Client: The target is a ferredoxin, or possibly one domain of it: MVKVTIDRPGCISCESCWTLCPDVFEQNPEDEFSEIMEQYRVNDNPAEGEVPEDLADCVWEAADSCPVTVIIVED

The starting binder is this nanobody: QVQLQESGGGLVQAGGSLRLSCAKSGRRITTIAMGWFRQAPGKEREFVAAIERAYDRTNYADSVKGRFTILRDKGMNTAYLQMNSLEPEDTAVYYCAAILGLDPDRDRFSFWGQGTQVTVSS

The predicted pose of the binder on its target:
């Protein structure tokens, strides 16, 4: 499992994360910030998730491509 | 758990160039920033250069602007310091430092390498 945290208020809606890793990230339609897909959320928190290893590569790619570095990943 | 290792230091003539590397290893975690500091004998450690992952913002000490360039790889697991037009006053131990995503104080570098010696001869 890979731990993912999003500083959602810092998100500029650049689209990189949900484009590179749509299985894990989506745009919240109300606030337009990146959020973690419901099935991966920790405590139903849209800013915190645990993701299986088979999705780890795209999660890292999304974090590496975020221009404001709001996505923090830890193995 | 997380380690920083510098390389590329050595002896160089004034006017010459060196390129330092810093590799982050151990547990993988998002890197917020990487930077270089230096300490000459008998002096306090001073800031040299830093690169933030956000927008690749760079900052340099006035004494090195135009001569040094900080660079990084895509994942920010390696940072580089290209040092051109070296002067004897650049002689120091150069330390790599990092701010990682778990760091509660993102204004301070909390992870440090052991340093690499750069000596610039006249």
């Amino acid at each position: 499992m890979v731990k993912v945290t999003i500083d959602r208020p810092g998100c500029i809606s650049c689209e990189s994360c949900w484009t590179l890793c749509p299985d894990v990230f989506e745009q919240n339609p109300e606030d337009e910030f990146s959020e973690i897909m419901e099935q991966y959320r920790v405590n139903d928190n849209p800013a915190e998730g645990e993701v299986p290893e088979d999705l780890a590569d795209c999660v890292w790619e999304a974090a590496d491509s975020c221009p404001v570095t709001v996505i923090i990943v830890e193995d | 758990q997380v380690q920083l290792q510098e390389s590329g230091g050595g002896l160089v003539q004034a006017g010459g160039s060196l390129r330092l590397s810093c590799a982050k290893s151990g547990r993988r975690i998002t890197t917020i920033a990487m930077g270089w500091f230096r300490q000459a004998p008998g002096k306090e450690r001073e800031f040299v250069a830093a690169i933030e992952r956000a927008y690749d913002r760079t900052n340099y000490a006035d004494s090195v602007k135009g001569r040094f360039t900080i660079l990084r790889d895509k994942g920010m697991n390696t940072a580089y310091l290209q040092m051109n037009s070296l002067e004897p006053e650049d002689t120091a131990v150069y330390y790599c430092a990092a701010i990682l995503g778990l760091d509660p104080d993102r204004d301070r570098f909390s992870f440090w390498g052991q340093g690499t010696q750069v000596t610039v001869s006249s």

Where do they meet?

Consultant: The site spans the target's helical residues W60, A63 and D64, its strand from I71 to E74, and loop residues I12, P67, V68, T69 and D75. The nanobody's CDR1 lies along the strand, CDR2 meets the P67 to T69 loop, and CDR3 reaches E74. Numbering is sequential along each chain, without an antibody scheme. All structures and binding outcomes here are computed, not measured. Each trial mutates the binder and is compared with the reference, the leading design at that point.

Client: In the first trial, would R53Q with R108E tighten or loosen the grip on the target?

Consultant: Tighten it, the predictions say. In CDR2, R53 forms a salt bridge with the target's D64 and rests against T69. Glutamine stays against T69, trading the bridge for hydrogen bonds to that residue and the backbone of D64 and C66. Position 108 in CDR3 makes no lasting contact either way, though a negative charge might act indirectly. Neither mutation can take sole credit, and both enter the reference.

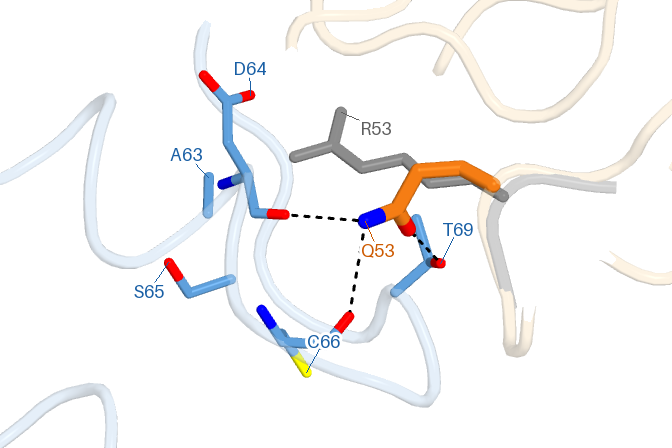
R53Q beside the target's D64, C66 and T69, with the old side chain gray, the new one orange and target residues blue. Here and below, any dashes link polar atoms that lie close in one sampled model; the description keeps to bonds found in a majority of the models.

Client: Does T30Q cost us anything in binding?

Consultant: Yes, a large loss is predicted. T30 in CDR1 lies against the target's I72 and hydrogen-bonds to the V73 backbone. Glutamine keeps the I72 contact and backbone pairing and reaches W60, A63 and D64, but gives up threonine's additional bond to V73. The binder's Q53 also loses its bond to T69, while gaining one to A63. A short hydroxyl side chain probably suits this strand better than a longer reach.

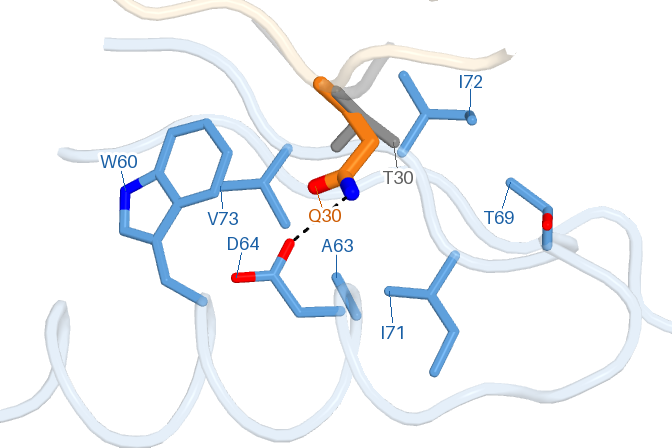
T30Q among the target's W60, A63, D64, I72 and V73.

Client: If we swap in A54L, does the binder hold on any differently?

Consultant: Yes, its predicted hold is much weaker. A54 in CDR2 nestles against the target's V68, with its backbone hydrogen-bonded to T69. With leucine, no reliable bound arrangement emerges. I infer that this close backbone approach leaves little room for a larger side chain.

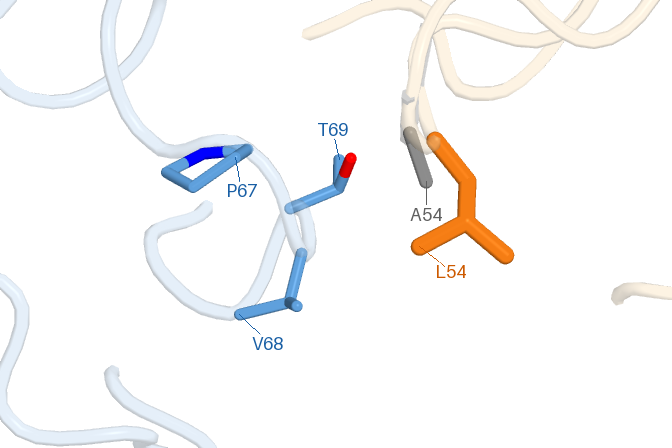
A54L next to the target's P67, V68 and T69.

Client: Can you tell me whether T30Y with Q53H improves or worsens binding?

Consultant: Worsens it sharply in the model, which cannot place the binder with confidence. Rings replace both the threonine bonded to the target's V73 and the glutamine bonded to D64, C66 and T69. Crowding at 30 would fit the T30Q result, but histidine may contribute too.

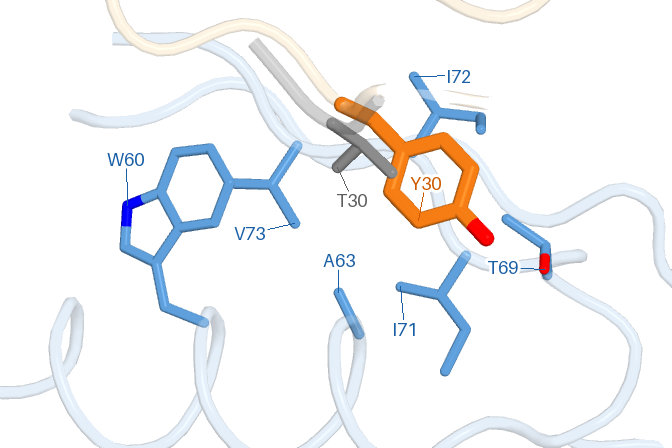
T30Y laid onto the earlier design's pose, near the target's W60, I72 and V73.

Client: Evaluate the effect of I29W on affinity.

Consultant: Predicted affinity decreases greatly. I29 in CDR1 leans on the target's E74, and tryptophan leaves the binding position uncertain. Its bulk may disturb the binder's neighboring R28 and T30, whose backbones pair with the target.

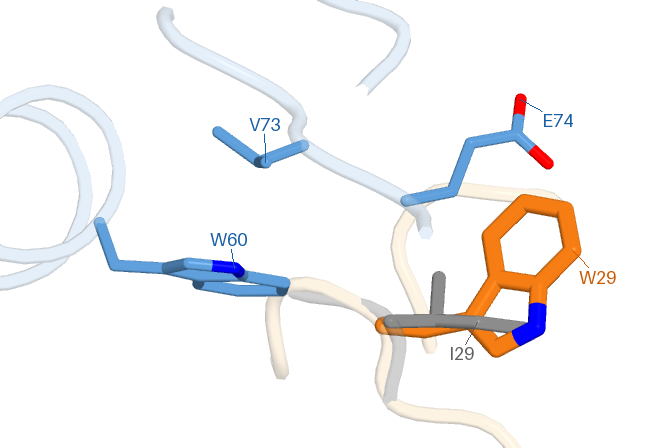
I29W near the target's W60, V73 and E74.

Client: Would R28L with L102Y tighten or loosen the grip?

Consultant: Loosen it considerably, by prediction, with no dependable complex. In the reference, R28 of CDR1 lies against the target's W60, forms a salt bridge with D64 and pairs backbones with D75. Leucine cannot supply that charge. In CDR3, tyrosine adds bulk where L102 only grazes E74. Either change could be responsible.

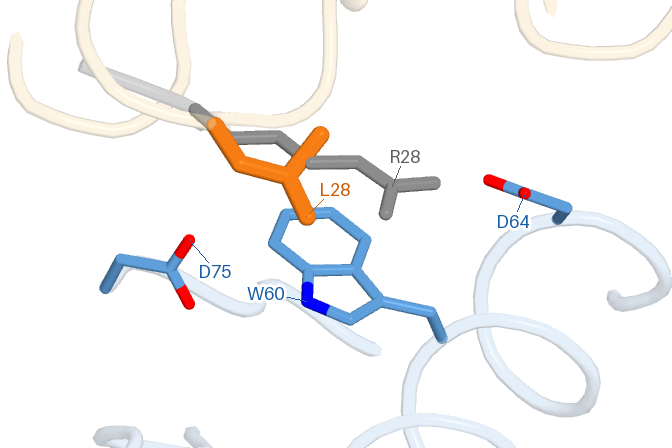
R28L laid onto the earlier design's pose, beside the target's W60, D64 and D75.

Client: Does I32V cost us any binding?

Consultant: No, predicted binding holds. I32 in CDR1 brushes the target's T69 and I72, while the smaller valine brushes only T69. The binder's R27 picks up a hydrogen bond to the D75 backbone. The missing methyl group seems to matter little, but without a gain the reference keeps isoleucine.

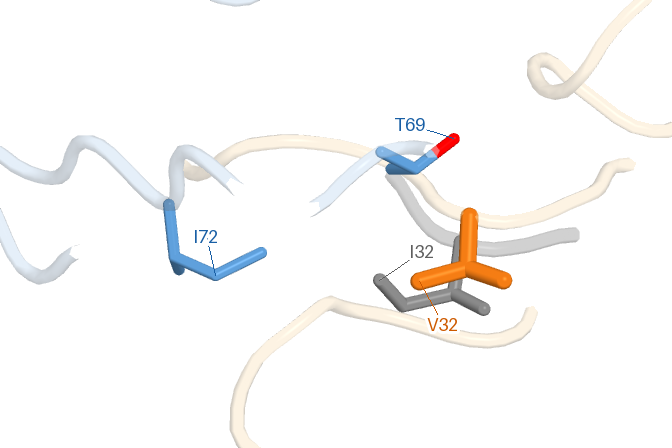
I32V beside the target's T69 and I72.

Client: If we swap in I29Y and R106K, does the hold change?

Consultant: Yes, the model has it weakening badly, with no trustworthy placement. Tyrosine replaces the isoleucine against the target's E74. In CDR3, R106 hydrogen-bonds to the T69 backbone, and lysine keeps its charge but has less reach. Trouble from a ring at 29 would echo I29W, though lysine's share is unknown.

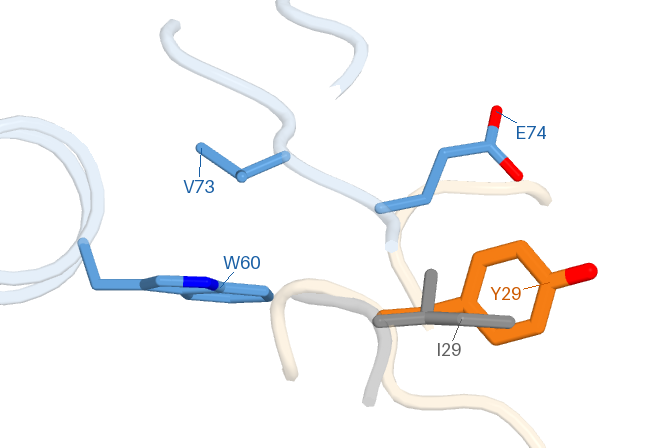
I29Y near the target's W60, V73 and E74.

Client: Does Q53R with L102N improve or worsen binding?

Consultant: Neither; it looks neutral in the predictions. Arginine restores the salt bridge to the target's D64 but surrenders glutamine's hydrogen bonds to D64, C66 and T69. Asparagine at 102 turns a glancing contact with E74 into a hydrogen bond. The effects may cancel, or both may be small. The reference stays.

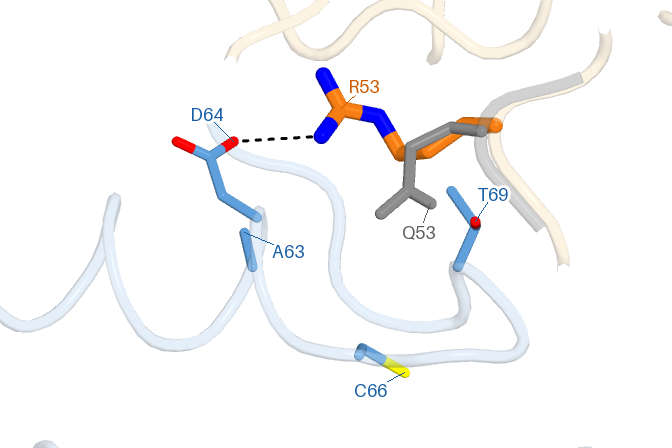
Q53R beside the target's D64, C66 and T69.

Client: Evaluate A54R together with Y55D.

Consultant: Expected affinity falls steeply, and no convincing complex forms. Y55 in CDR2 covers the target's P67 and V68 and pairs backbones with P67. Aspartate removes that ring, while arginine replaces the small A54 beside V68. Charges plausibly suit this nonpolar patch poorly, but the two effects cannot be separated.

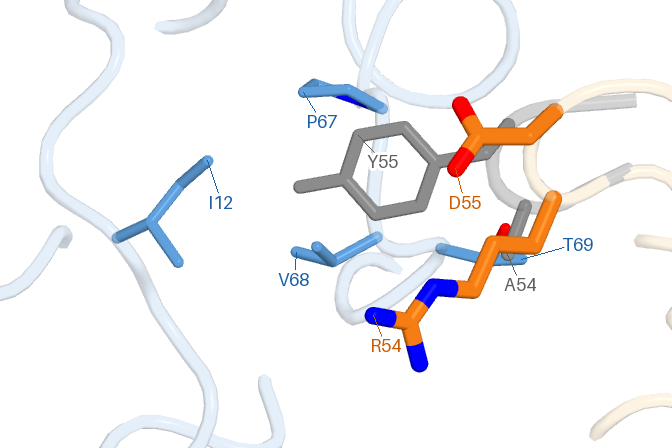
A54R and Y55D by the target's I12, P67, V68 and T69.

Client: Would I29F with Y55K tighten or loosen the grip?

Consultant: Loosen it a great deal, as modelled, leaving the binder without a settled position. Phenylalanine is another aromatic replacing isoleucine against the target's E74, and lysine removes the ring over P67 and V68. Both resemble earlier unfavorable changes, so I cannot blame just one.

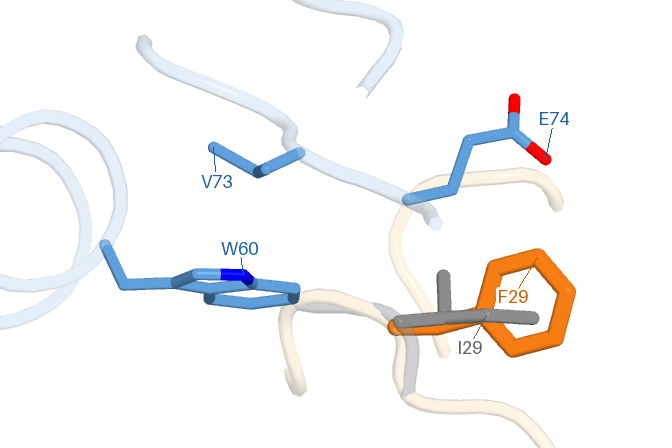
I29F near the target's W60, V73 and E74.

Client: Do I32R and G101K cost us anything?

Consultant: Yes, much of the predicted binding, and the docking becomes unreliable. I32 lightly contacts the target's T69 and I72, and G101 in CDR3 just reaches I72. Long, charged side chains may not fit around that hydrophobic residue, even on an acidic target. Losing glycine could also reshape CDR3.

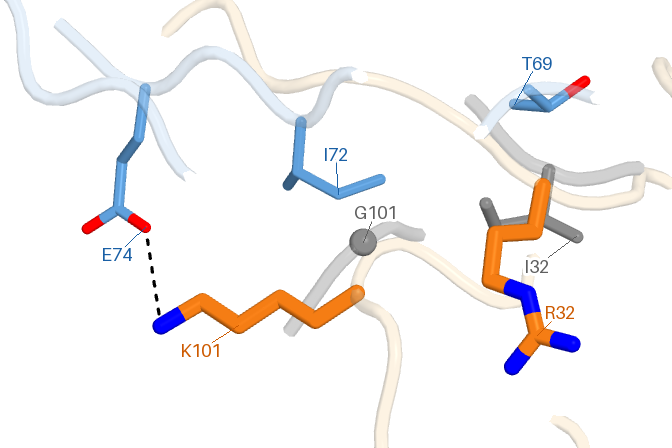
I32R and G101K near the target's T69, I72 and E74.

Client: If we swap in R28W, does the binder hold on differently?

Consultant: Yes, it is predicted to hold far less well, with no credible bound arrangement. Tryptophan might seem a natural partner for the target's W60, but arginine can lie along that ring while offering a positive charge to D64. This single mutation suggests that hydrophobic bulk is no substitute, consistent with the trial containing R28L.

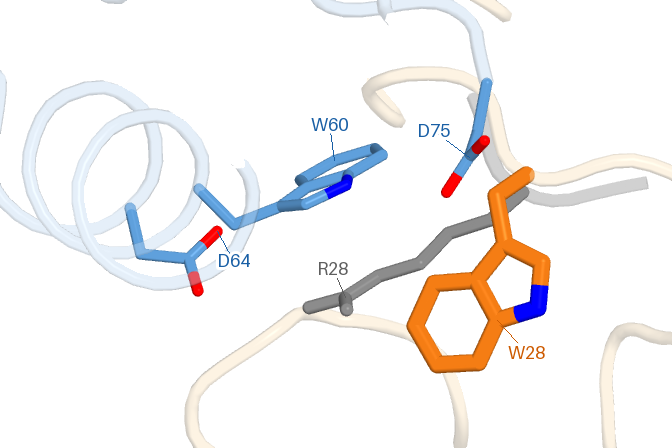
R28W beside the target's W60, D64 and D75.

Client: Can you tell me whether A54W with G101K improves or worsens binding?

Consultant: Worsens it severely in the predictions, and the binder's placement is unresolved. Tryptophan replaces the alanine tucked against the target's V68, and lysine replaces the glycine near I72. Crowding at 54 fits the leucine and arginine variants, although G101K is never tested alone.

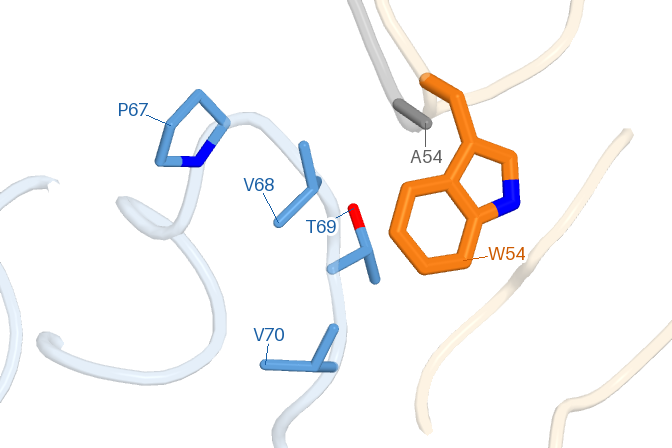
A54W against the target's loop from P67 to V70.

Client: Evaluate the effect of T31S with Y55T.

Consultant: Computed affinity drops heavily, and the complex is ill-defined. T31 in CDR1 has no stable contact with the target, whereas threonine at 55 offers far less surface to P67 and V68 than tyrosine. I suspect the lost ring, but T31S could alter the shape of CDR1.

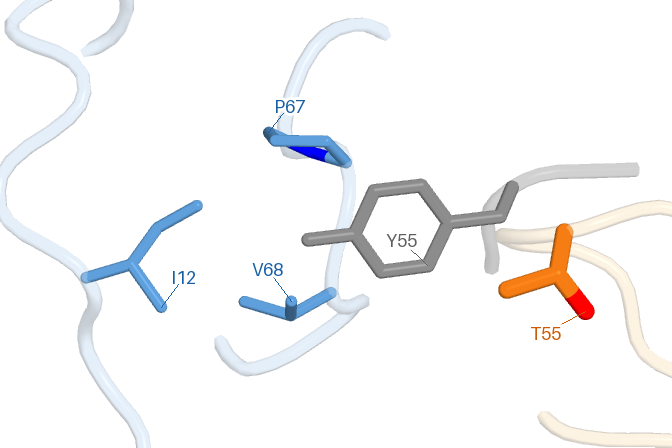
Y55T by the target's I12, P67 and V68.

Client: Would Q53T with Y55W tighten or loosen the grip?

Consultant: Neither, likely, going by the model. Threonine keeps the contact and hydrogen bond with the target's T69, dropping the bonds to D64 and C66. Tryptophan preserves tyrosine's contacts with P67 and V68 and extends to I12, while the binder's R27 gains a bond to the D75 backbone. Another aromatic thus seems acceptable at 55, but the reference is unchanged.

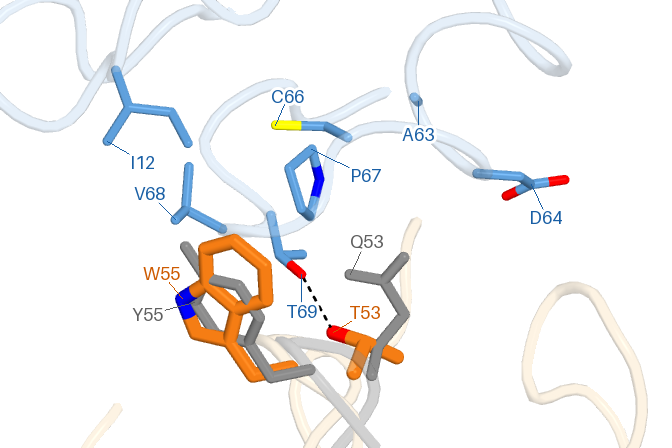
Y55W and Q53T among the target's I12, D64, C66, P67, V68 and T69.

Client: Does Q53S cost us anything?

Consultant: No, it gains predicted binding and joins the reference. Serine still touches and hydrogen-bonds to the target's T69, and the binder's R27 gains a bond to the D75 backbone. Glutamine's bonds to D64 and C66 go, so they appear dispensable. A compact hydroxyl side chain may let CDR2 settle more easily, though the similar contacts with threonine bring no gain alongside Y55W.

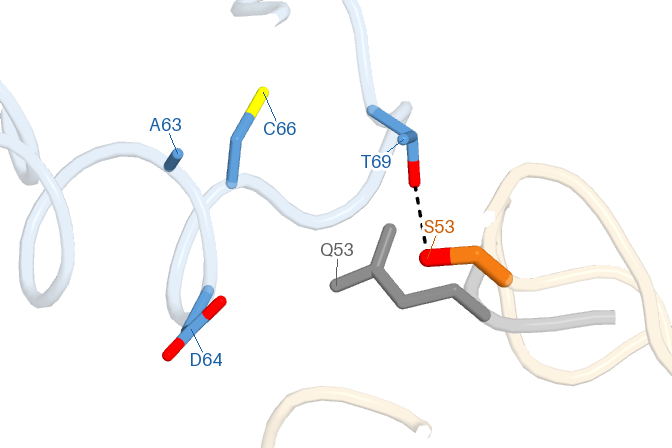
Q53S beside the target's D64, C66 and T69.

Client: If we swap in T58I and L102N, does the hold change?

Consultant: Yes, the binder is predicted to hold on better, and both mutations are kept. Position 58 in CDR2 has no persistent target contact before or after. L102 rests against the target's E74 in this reference, while asparagine only skims I72 and E74. These contacts do not explain the gain, and L102N's earlier pairing with Q53R is neutral, so neither mutation earns individual credit.

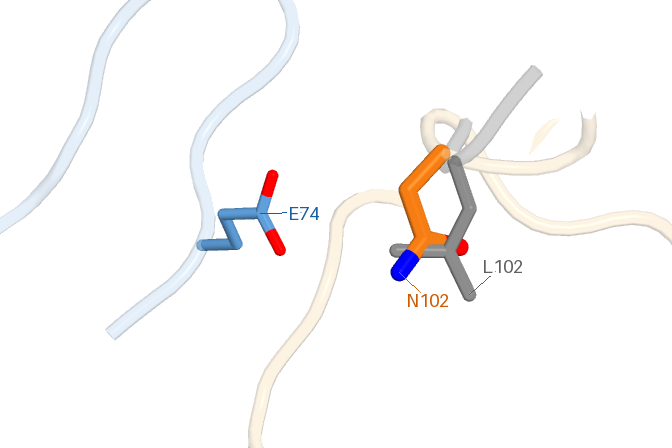
L102N beside the target's E74.

Client: Which design comes out best overall?

Consultant: That one, carrying R53S, T58I, L102N and R108E. Its predicted binding is far better than the starting design's, though the modelled interface is only moderately confident.

Its sequence is: QVQLQESGGGLVQAGGSLRLSCAKSGRRITTIAMGWFRQAPGKEREFVAAIESAYDRINYADSVKGRFTILRDKGMNTAYLQMNSLEPEDTAVYYCAAILGNDPDRDEFSFWGQGTQVTVSS

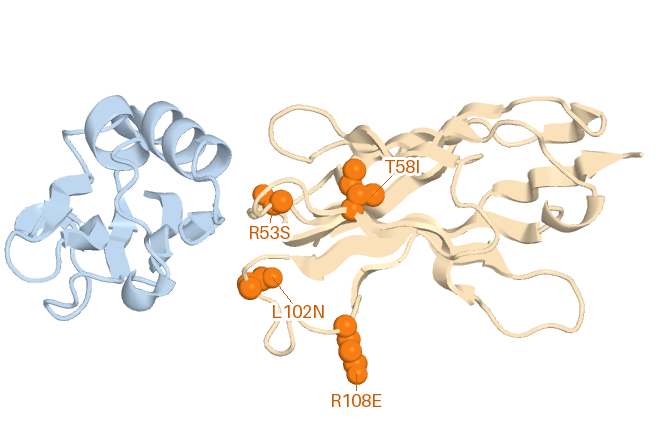
The whole final complex, with the target pale blue, the binder pale orange and side chains that differ from the start as orange spheres.

Client: So what does this target want from a binder?

Consultant: The predictions favor a close fit by CDR1 and CDR2, supported by backbone hydrogen bonds. In CDR1, that means R27 for a salt bridge to the target's E74, R28 along W60 and paired with D75, I29 against E74, and T30 against I72 and bonded to V73. In CDR2, they favor a small polar serine at 53 for the target's T69, alanine at 54 for V68, and an aromatic at 55 over the P67 and V68 patch. CDR3 adds R106 against the target's I72. The roles of the binder's I58, N102 and E108 remain unresolved.

They disfavor tryptophan at 28, aromatics at 29 and larger side chains at 30 or 54. Evidence from paired mutations also cautions against leucine at 28, removing the ring at 55, and long charged residues at 32 or 101. Extra contacts alone are a poor guide: here, the predictions favor keeping the close fit over reaching more of the target.